How do you grip a protein surface where greasy side chains sit right beside charged ones? That is the problem posed by this site on a DUF2383 domain-containing protein from Pseudoalteromonas. A binder has to cover exposed hydrocarbon while leaving the polar groups around it with either water or a partner.

Target sequence: MQRSEKITDIIKVLKGGIDFYSDAKDNIDSNDVRTVFQNMIDEKHKAVTDLQPFAIEEQGEIETGSDTLVDVRKTYTKVMSAIKSNEEHTYIKHLEEVEDKVLEEFDDALEESQPPQCAQVLSQLRERMQICHDKMKALQEATS

Starting minibinder, 64 residues: MSEEREQEIAFTENRIRLFRRQLARYQAELAESPGDDPELEDHIDEVEDLIRYNERELARLRAQ

Structure prediction before any mutation:
Amino acid sequence: MQRSEKITDIIKVLKGGIDFYSDAKDNIDSNDVRTVFQNMIDEKHKAVTDLQPFAIEEQGEIETGSDTLVDVRKTYTKVMSAIKSNEEHTYIKHLEEVEDKVLEEFDDALEESQPPQCAQVLSQLRERMQICHDKMKALQEATS
Amino acid sequence: MSEEREQEIAFTENRIRLFRRQLARYQAELAESPGDDPELEDHIDEVEDLIRYNERELARLRAQ
Repeated sequence: MQRSEKITDIIKVLKGGIDFYSDAKDNIDSNDVRTVFQNMIDEKHKAVTDLQPFAIEEQGEIETGSDTLVDVRKTYTKVMSAIKSNEEHTYIKHLEEVEDKVLEEFDDALEESQPPQCAQVLSQLRERMQICHDKMKALQEATS
Repeated sequence: MSEEREQEIAFTENRIRLFRRQLARYQAELAESPGDDPELEDHIDEVEDLIRYNERELARLRAQ
């Protein structure tokens, strides 16, 4: 049986995104923005739980890590710095960039030859992540 | 009961079974190596969270 591929990479980016939105939400005053950020968190939690069965297939265990690469750390610093400076458009822009990265990771995985059930789950979650991206883009435009 | 809802229930039930199997594996590994193993304890904590999340989701789906 063919094994799933690149699923752990997606989970790491999703868990990183959950951390970014959680920290941002805890440090801002706008209830409307907090509601959007909570929706991003909820959608990413759903995606992680739906994908963990395939991470077990890929590596033999659940994926507990989040991405700590230099680029991810730079994004986190930019978001938190903009929040401290009360630069709403700026931190929303950097968080929207997280959504671009999430979609990129899903697309990378969908380019691989995946088991049919995994490909179906990836496609469905990718559609949900597109909605997340579009909401953050709209929020970015509304705060310009 | 819609076909989508029945399918989602089955997927959620399957995830819970898989995660419970993983939990049992991690617990057996911890028992064989009773020293300090914070990585294994993190895996146990996270899979327990995954089980709780999916048990809540299953309850929600069955109540619809």

The target offers a helical stretch carrying T49, D50, Q52, P53 and I56, a loop from G60 to T64, and nearby K15. The binder lays two helices across them. Nothing here was measured at the bench: every structure and every effect on binding is a computed prediction. Each design makes a few swaps in the running best binder, initially the starting sequence.

Q: Design 1 makes L18F and E46M. Binder L18 rests on target P53 and I56, while E46 forms a salt bridge with target K15 and touches I62 and T64. Would this variant bind weaker than the running best, or stronger?

A: Much weaker, the prediction says. No reliable bound arrangement emerges. Losing the charge pair could be responsible, as could crowding by the new ring.

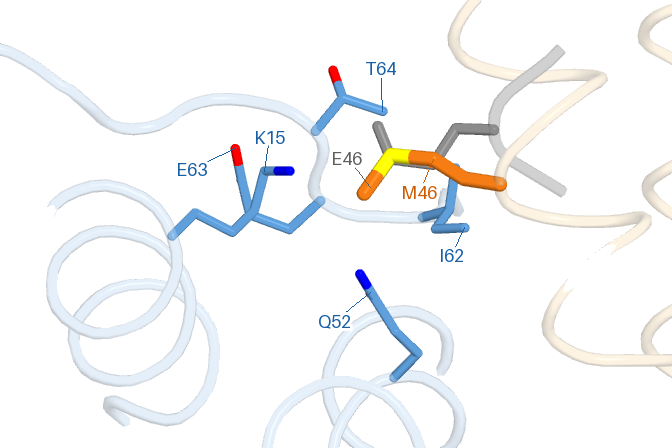
E46M near target K15, Q52, I62, E63 and T64, with the old side chain gray, the new one orange and target residues blue. Each close-up shows one of several predicted models, with close polar atoms joined by dashes; a bond that most other predictions lack is treated as absent in the text.

Q: Design 2 makes R15Y and V47Q. Binder R15 pairs with target D50 and leans on P53; V47 grazes target I62. Quick sanity check: gain, loss, or wash?

A: A large predicted loss, with the binder's placement uncertain. Tyrosine cannot replace arginine's charge, and glutamine puts a polar group near a greasy one, so either may hurt.

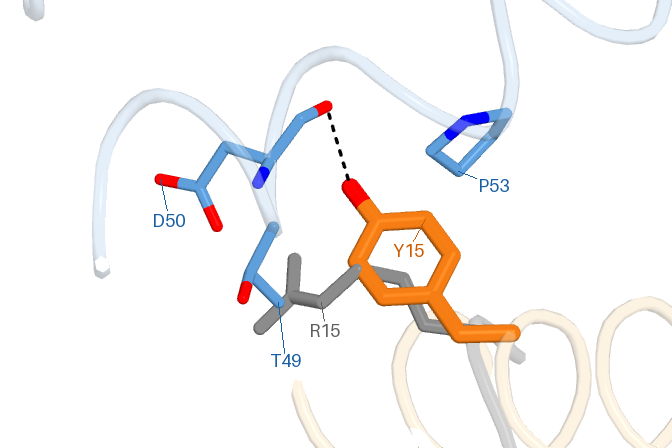
R15Y beside target T49, D50 and P53.

Q: Design 3 makes F19V and R25L in the first helix. F19 lies against target Q52, P53 and I56, and R25 hydrogen-bonds to the backbone of target G60. Does this give better affinity than the running best has?

A: No, far poorer predicted affinity, and no convincing complex. Valine is probably too short to cover what the ring covered, though the R25 swap may contribute.

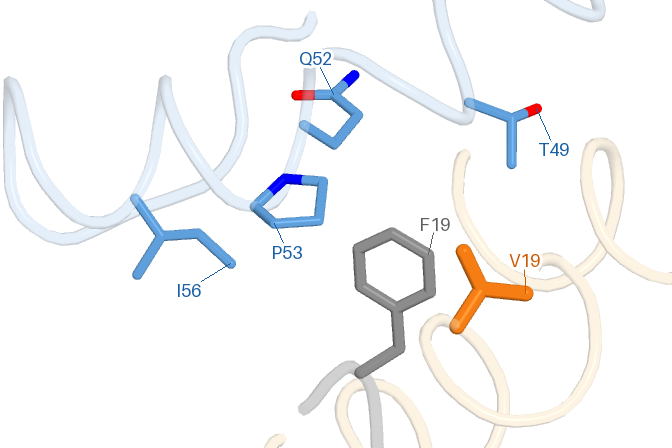
F19V beside target T49, Q52, P53 and I56.

Q: Design 4 makes V47A and L50F in the second helix. V47 brushes target I62, and L50 nestles among target T49, Q52 and I62. Weaker or stronger?

A: Much weaker, by prediction. A47 still brushes I62, and F50 keeps leucine's partners while adding target V48. However, binder F19 loses target P53 and I56, suggesting that the bulkier ring may lever the first helix out of place.

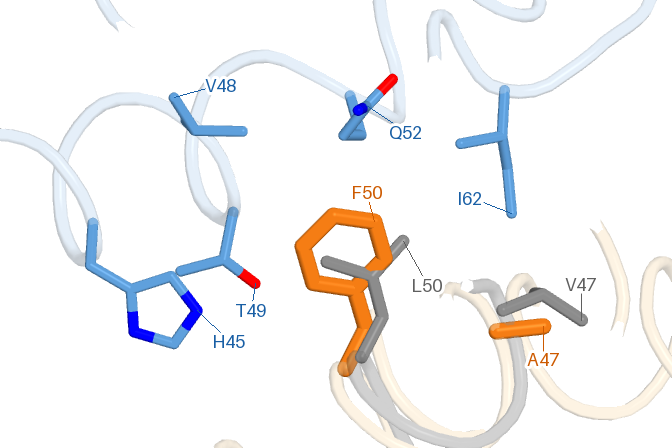
L50F and V47A with target H45, V48, T49, Q52 and I62.

Q: Design 5 makes E39K and H43L, also in the second helix. E39 has no lasting target contact, while H43 sits against target E61 and T64. Gain, loss, or wash?

A: A predicted gain, and both swaps enter the running best. L43 touches target I62 and T64, plausibly giving the loop's isoleucine a better hydrophobic partner. K39 has no steady partner here, although its positive charge may suit this acidic loop.

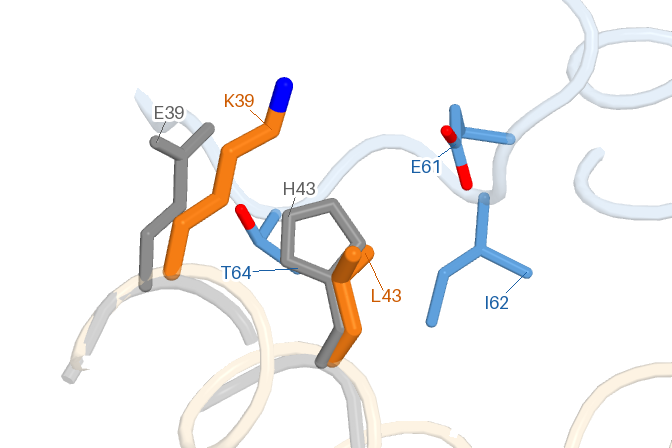
H43L and E39K with target E61, I62 and T64.

Q: Design 6 makes R15Q and F19L. R15 bridges to target D50 and touches P53, and F19 covers target Q52, P53 and I56. Does affinity improve on the running best?

A: No, it is predicted to be far poorer, and the binder finds no dependable placement. These swaps look mild, but one removes a charge and the other a broad aromatic face, and either could matter.

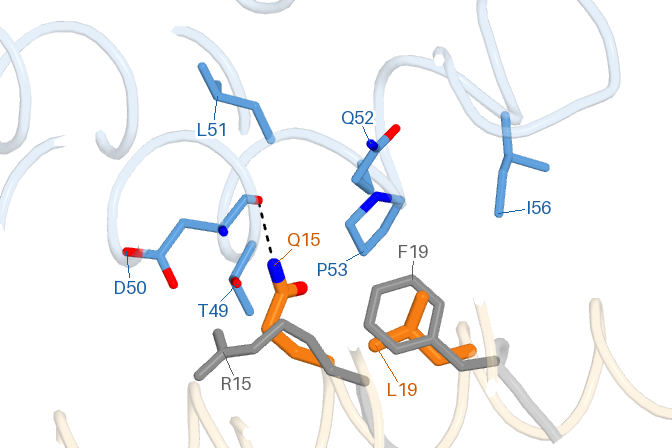
R15Q and F19L with target T49, D50, Q52, P53 and I56.

Q: Design 7 makes R25Q and L40I. R25 now pairs with target E61 as well as bonding to the G60 backbone; L40 has no regular target contact. Would this bind weaker or stronger?

A: Stronger, the model predicts, so both swaps carry forward. Q25 only skims G60, I40 still has no steady partner, and binder Y26 gains contact with target I62. Removing the long arginine may let the loop settle against Y26, but the two swaps are not tested apart.

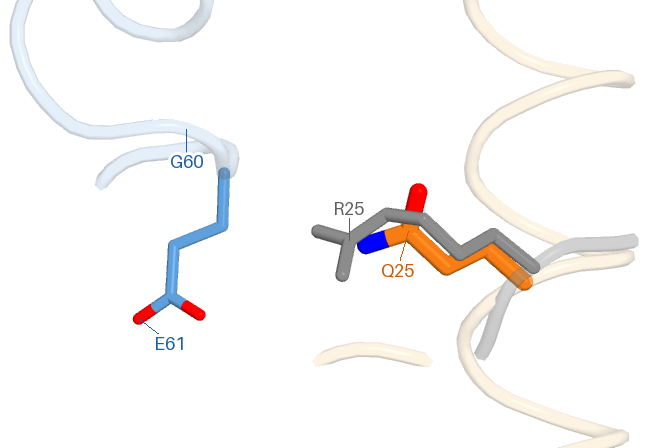
R25Q beside target G60 and E61.

Q: Design 8 makes F19V and K39L. F19 rests on target Q52, P53 and I56, and in the running best K39 now forms a salt bridge with target E61. Gain, loss, or wash?

A: A large computed loss, without a trustworthy complex. F19V has now fared badly with two different companions, which points toward the missing ring, although this design also gives up a charge pair.

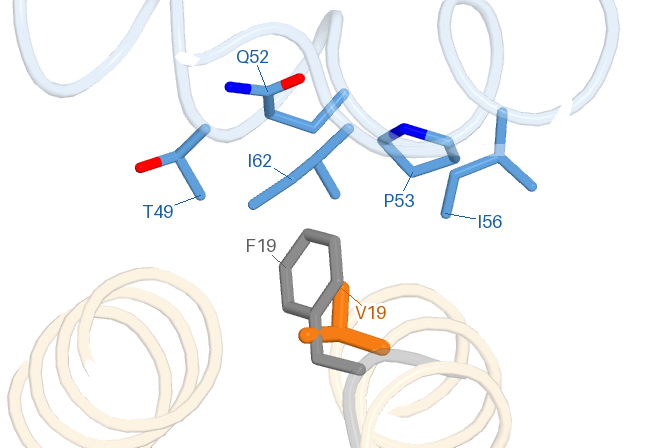
F19V with target T49, Q52, P53, I56 and I62.

Q: Design 9 makes L18I, D42L and N54D. L18 contacts target P53 and I56, D42 grazes target T64, and N54 hydrogen-bonds to target T49. Is affinity better than the running best's?

A: Yes, better predicted affinity, and all three swaps are kept. I18 retains only P53, L42 settles onto T64, and D54 loses the hydrogen bond, just brushing T49. Binder Y53 also picks up target K46. The new packing may outweigh what is lost, but no single swap can claim the credit.

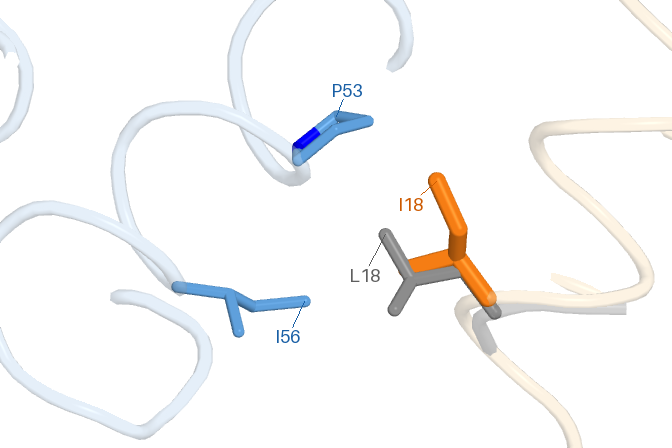
L18I beside target P53 and I56.

Q: Design 10 makes R15V, F19I and L43F. R15 pairs with target D50 and touches T49 and P53; F19 spans target T49, Q52, P53 and I56; L43 meets target E61 and I62. Weaker or stronger?

A: Much weaker is the prediction, with no clear bound position. Short, branched side chains at 15 and 19 probably cannot reach across the target helix, and a ring at 43 might crowd the loop.

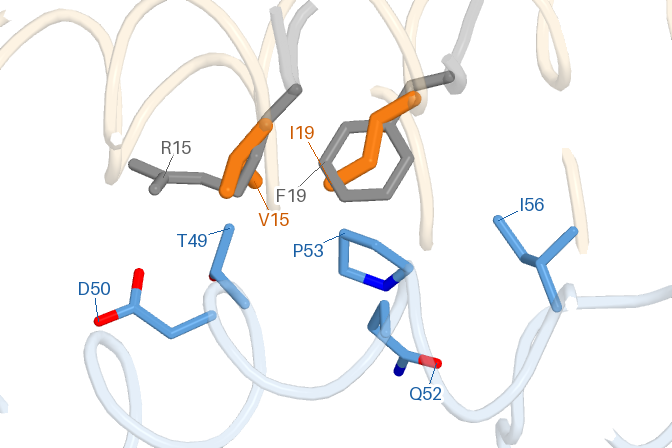
R15V and F19I with target T49, D50, Q52, P53 and I56.

Q: Design 11 makes E4A and R52E, one in each binder helix. Neither original residue has a consistent target contact. Quick check: gain, loss, or wash?

A: A predicted wash, so the running best stands. Neither replacement engages the target, which probably explains why even a charge reversal makes little difference.

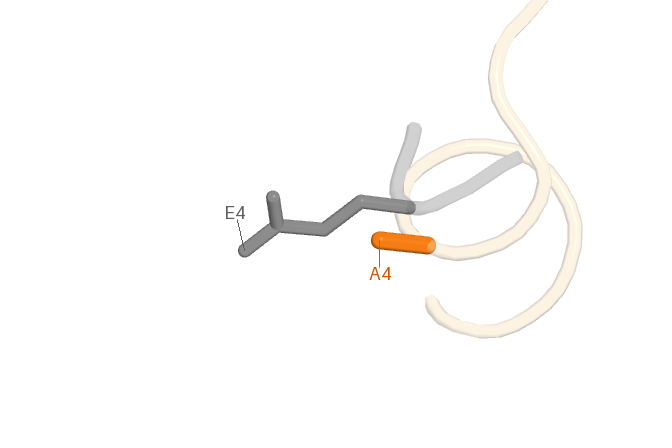
E4A, with no target residue close enough to draw.

Q: Design 12 makes Q7E in the first helix and E57K in the second. Neither Q7 nor E57 holds on to the target. Does this give better affinity?

A: No, about equal predicted affinity, and neither swap is kept. The new side chains find no steady partners. Binder Y53 loses its contact with target K46, hinting that this particular contact is worth little.

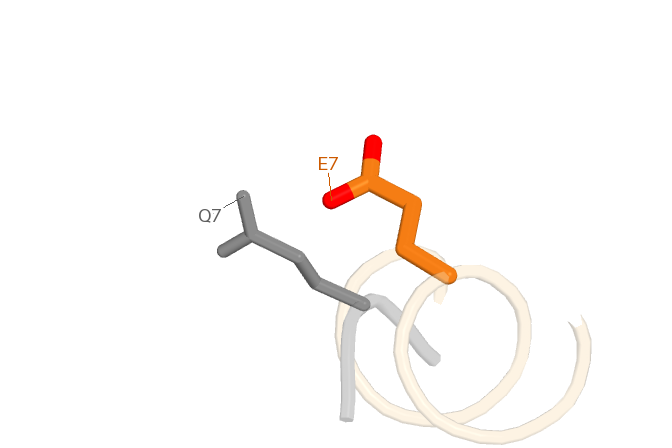
Q7E, with no target residue near enough to show.

Q: Design 13 makes F19I and Y53E. F19 covers target T49, Q52, P53 and I56, while Y53 lies along target H45, K46 and T49. Would binding be weaker or stronger?

A: Much weaker, as modelled, and the binder cannot be placed with confidence. Two rings leave the target helix at once, likely stripping away much of the packing there.

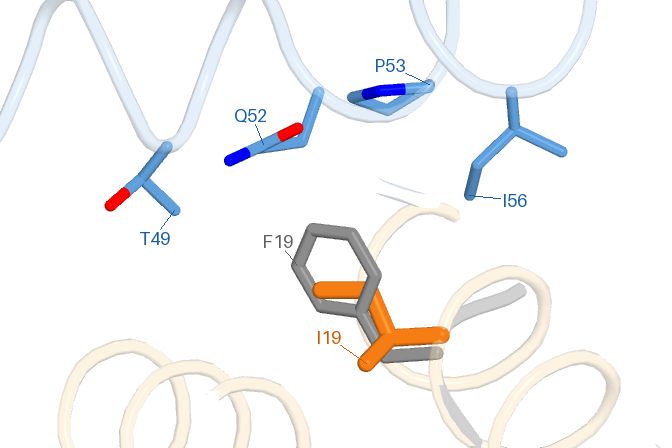
F19I, with the variant laid onto the earlier design's pose, beside target T49, Q52, P53 and I56.

Q: Design 14 makes L42V and E46F. Both original residues touch target T64, and E46 also pairs with target K15. Gain, loss, or wash?

A: A large predicted loss. F46 still touches T64 but cannot form the salt bridge, and V42 has no lasting contact. Binder L43 also loses target E61, and V47 loses target I62. The missing charge and shorter side chain seem to loosen the hold on the loop.

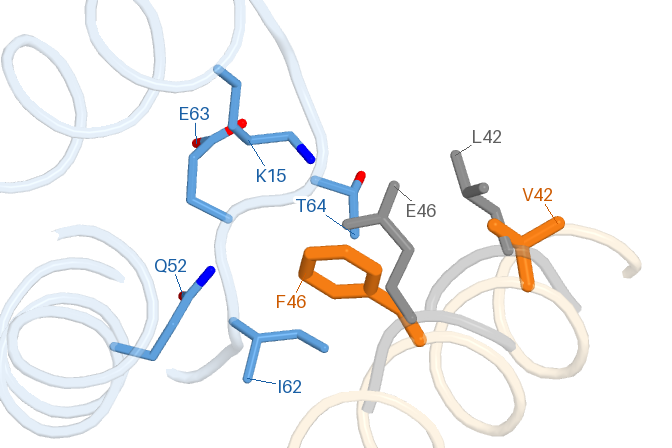
E46F and L42V with target K15, Q52, I62, E63 and T64.

Q: Design 15 makes E8Q and L43R. E8 only just reaches target K46, while L43 sits against target E61 and I62. Does this beat the running best on affinity?

A: No, predicted affinity is far poorer. Q8 has no steady contact. R43 touches E61 and forms a salt bridge with it, yet both this position and binder V47 lose target I62. An exposed charge pair is probably poor compensation for that hydrophobic packing, though E8Q may play a part.

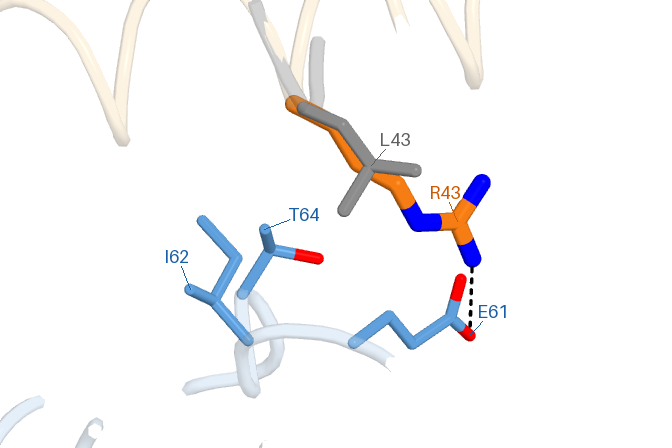
L43R beside target E61, I62 and T64.

Q: Design 16 makes E46S and V47W. E46 bridges to target K15 and touches T64, and V47 rests on target I62. Weaker or stronger?

A: Expected to be much weaker, with no reliable complex to inspect. Serine lacks glutamate's reach and charge, and tryptophan may be too large for valine's space.

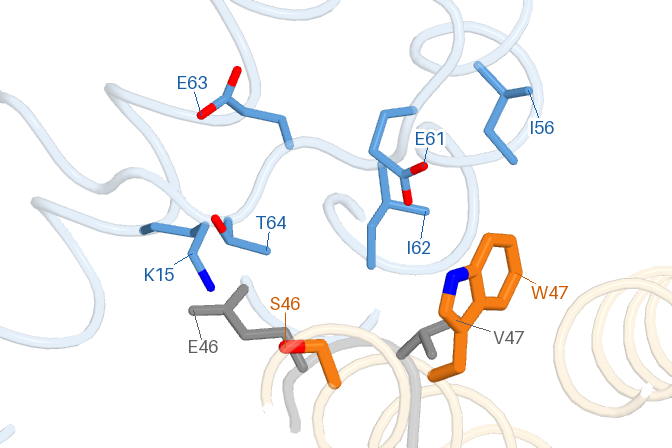
E46S and V47W with target K15, I56, E61, I62, E63 and T64.

Q: Design 17 makes E4A in the first helix, plus P34G and Q64A outside the helices. None of these residues keeps contact with the target. Gain, loss, or wash?

A: A computed wash, leaving the running best unchanged. The replacements also make no steady contacts, so the interface presumably feels little of them.

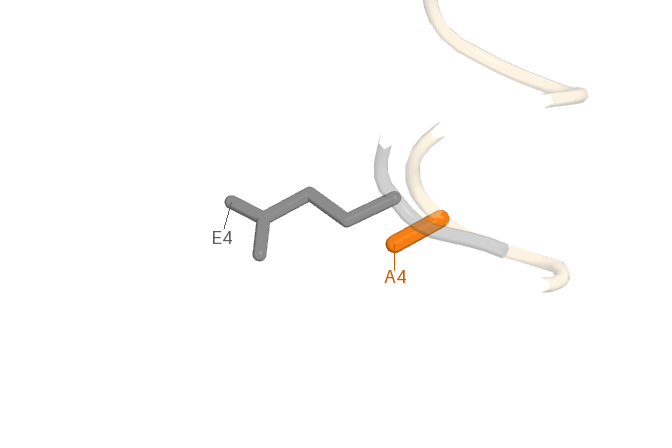
E4A, with no target residue within drawing range.

The overall best is design 9, which carries L18I, R25Q, E39K, L40I, D42L, H43L and N54D. It is predicted to bind far better than the start, with a confidently modelled interface.

Final sequence: MSEEREQEIAFTENRIRIFRRQLAQYQAELAESPGDDPKIELLIDEVEDLIRYDERELARLRAQ

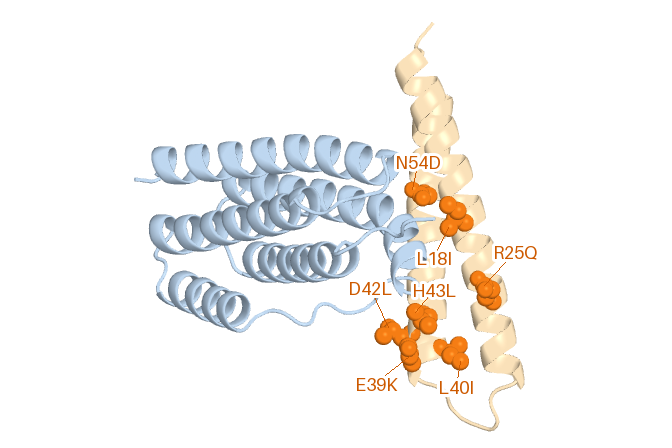
The whole final complex, with the target pale blue, the binder pale orange and side chains that differ from the start as orange spheres.

So what does this target want? Along its helix, the predictions favor a long, positive side chain at binder position 15 to pair with target D50, and an aromatic ring at 19 to cover target T49, Q52, P53 and I56. Every design replacing either fares far worse, though always with other swaps alongside. Binder I18, Q22, L50 and Y53 extend the packing.

At the target loop, the predictions favor modest hydrophobic side chains: binder L43, V47 and L50 around target I62, and L42 on target T64. Polar contacts frame this patch, with binder E46 pairing with target K15, K39 with target E61, and Y26 bonding to the backbone of target I62.

The same predictions argue against shrinking binder F19, removing the charge at 15 or 46, putting a charge at 43, or forcing large rings into 43, 47 or 50. Designs that alter only positions without target contacts change little.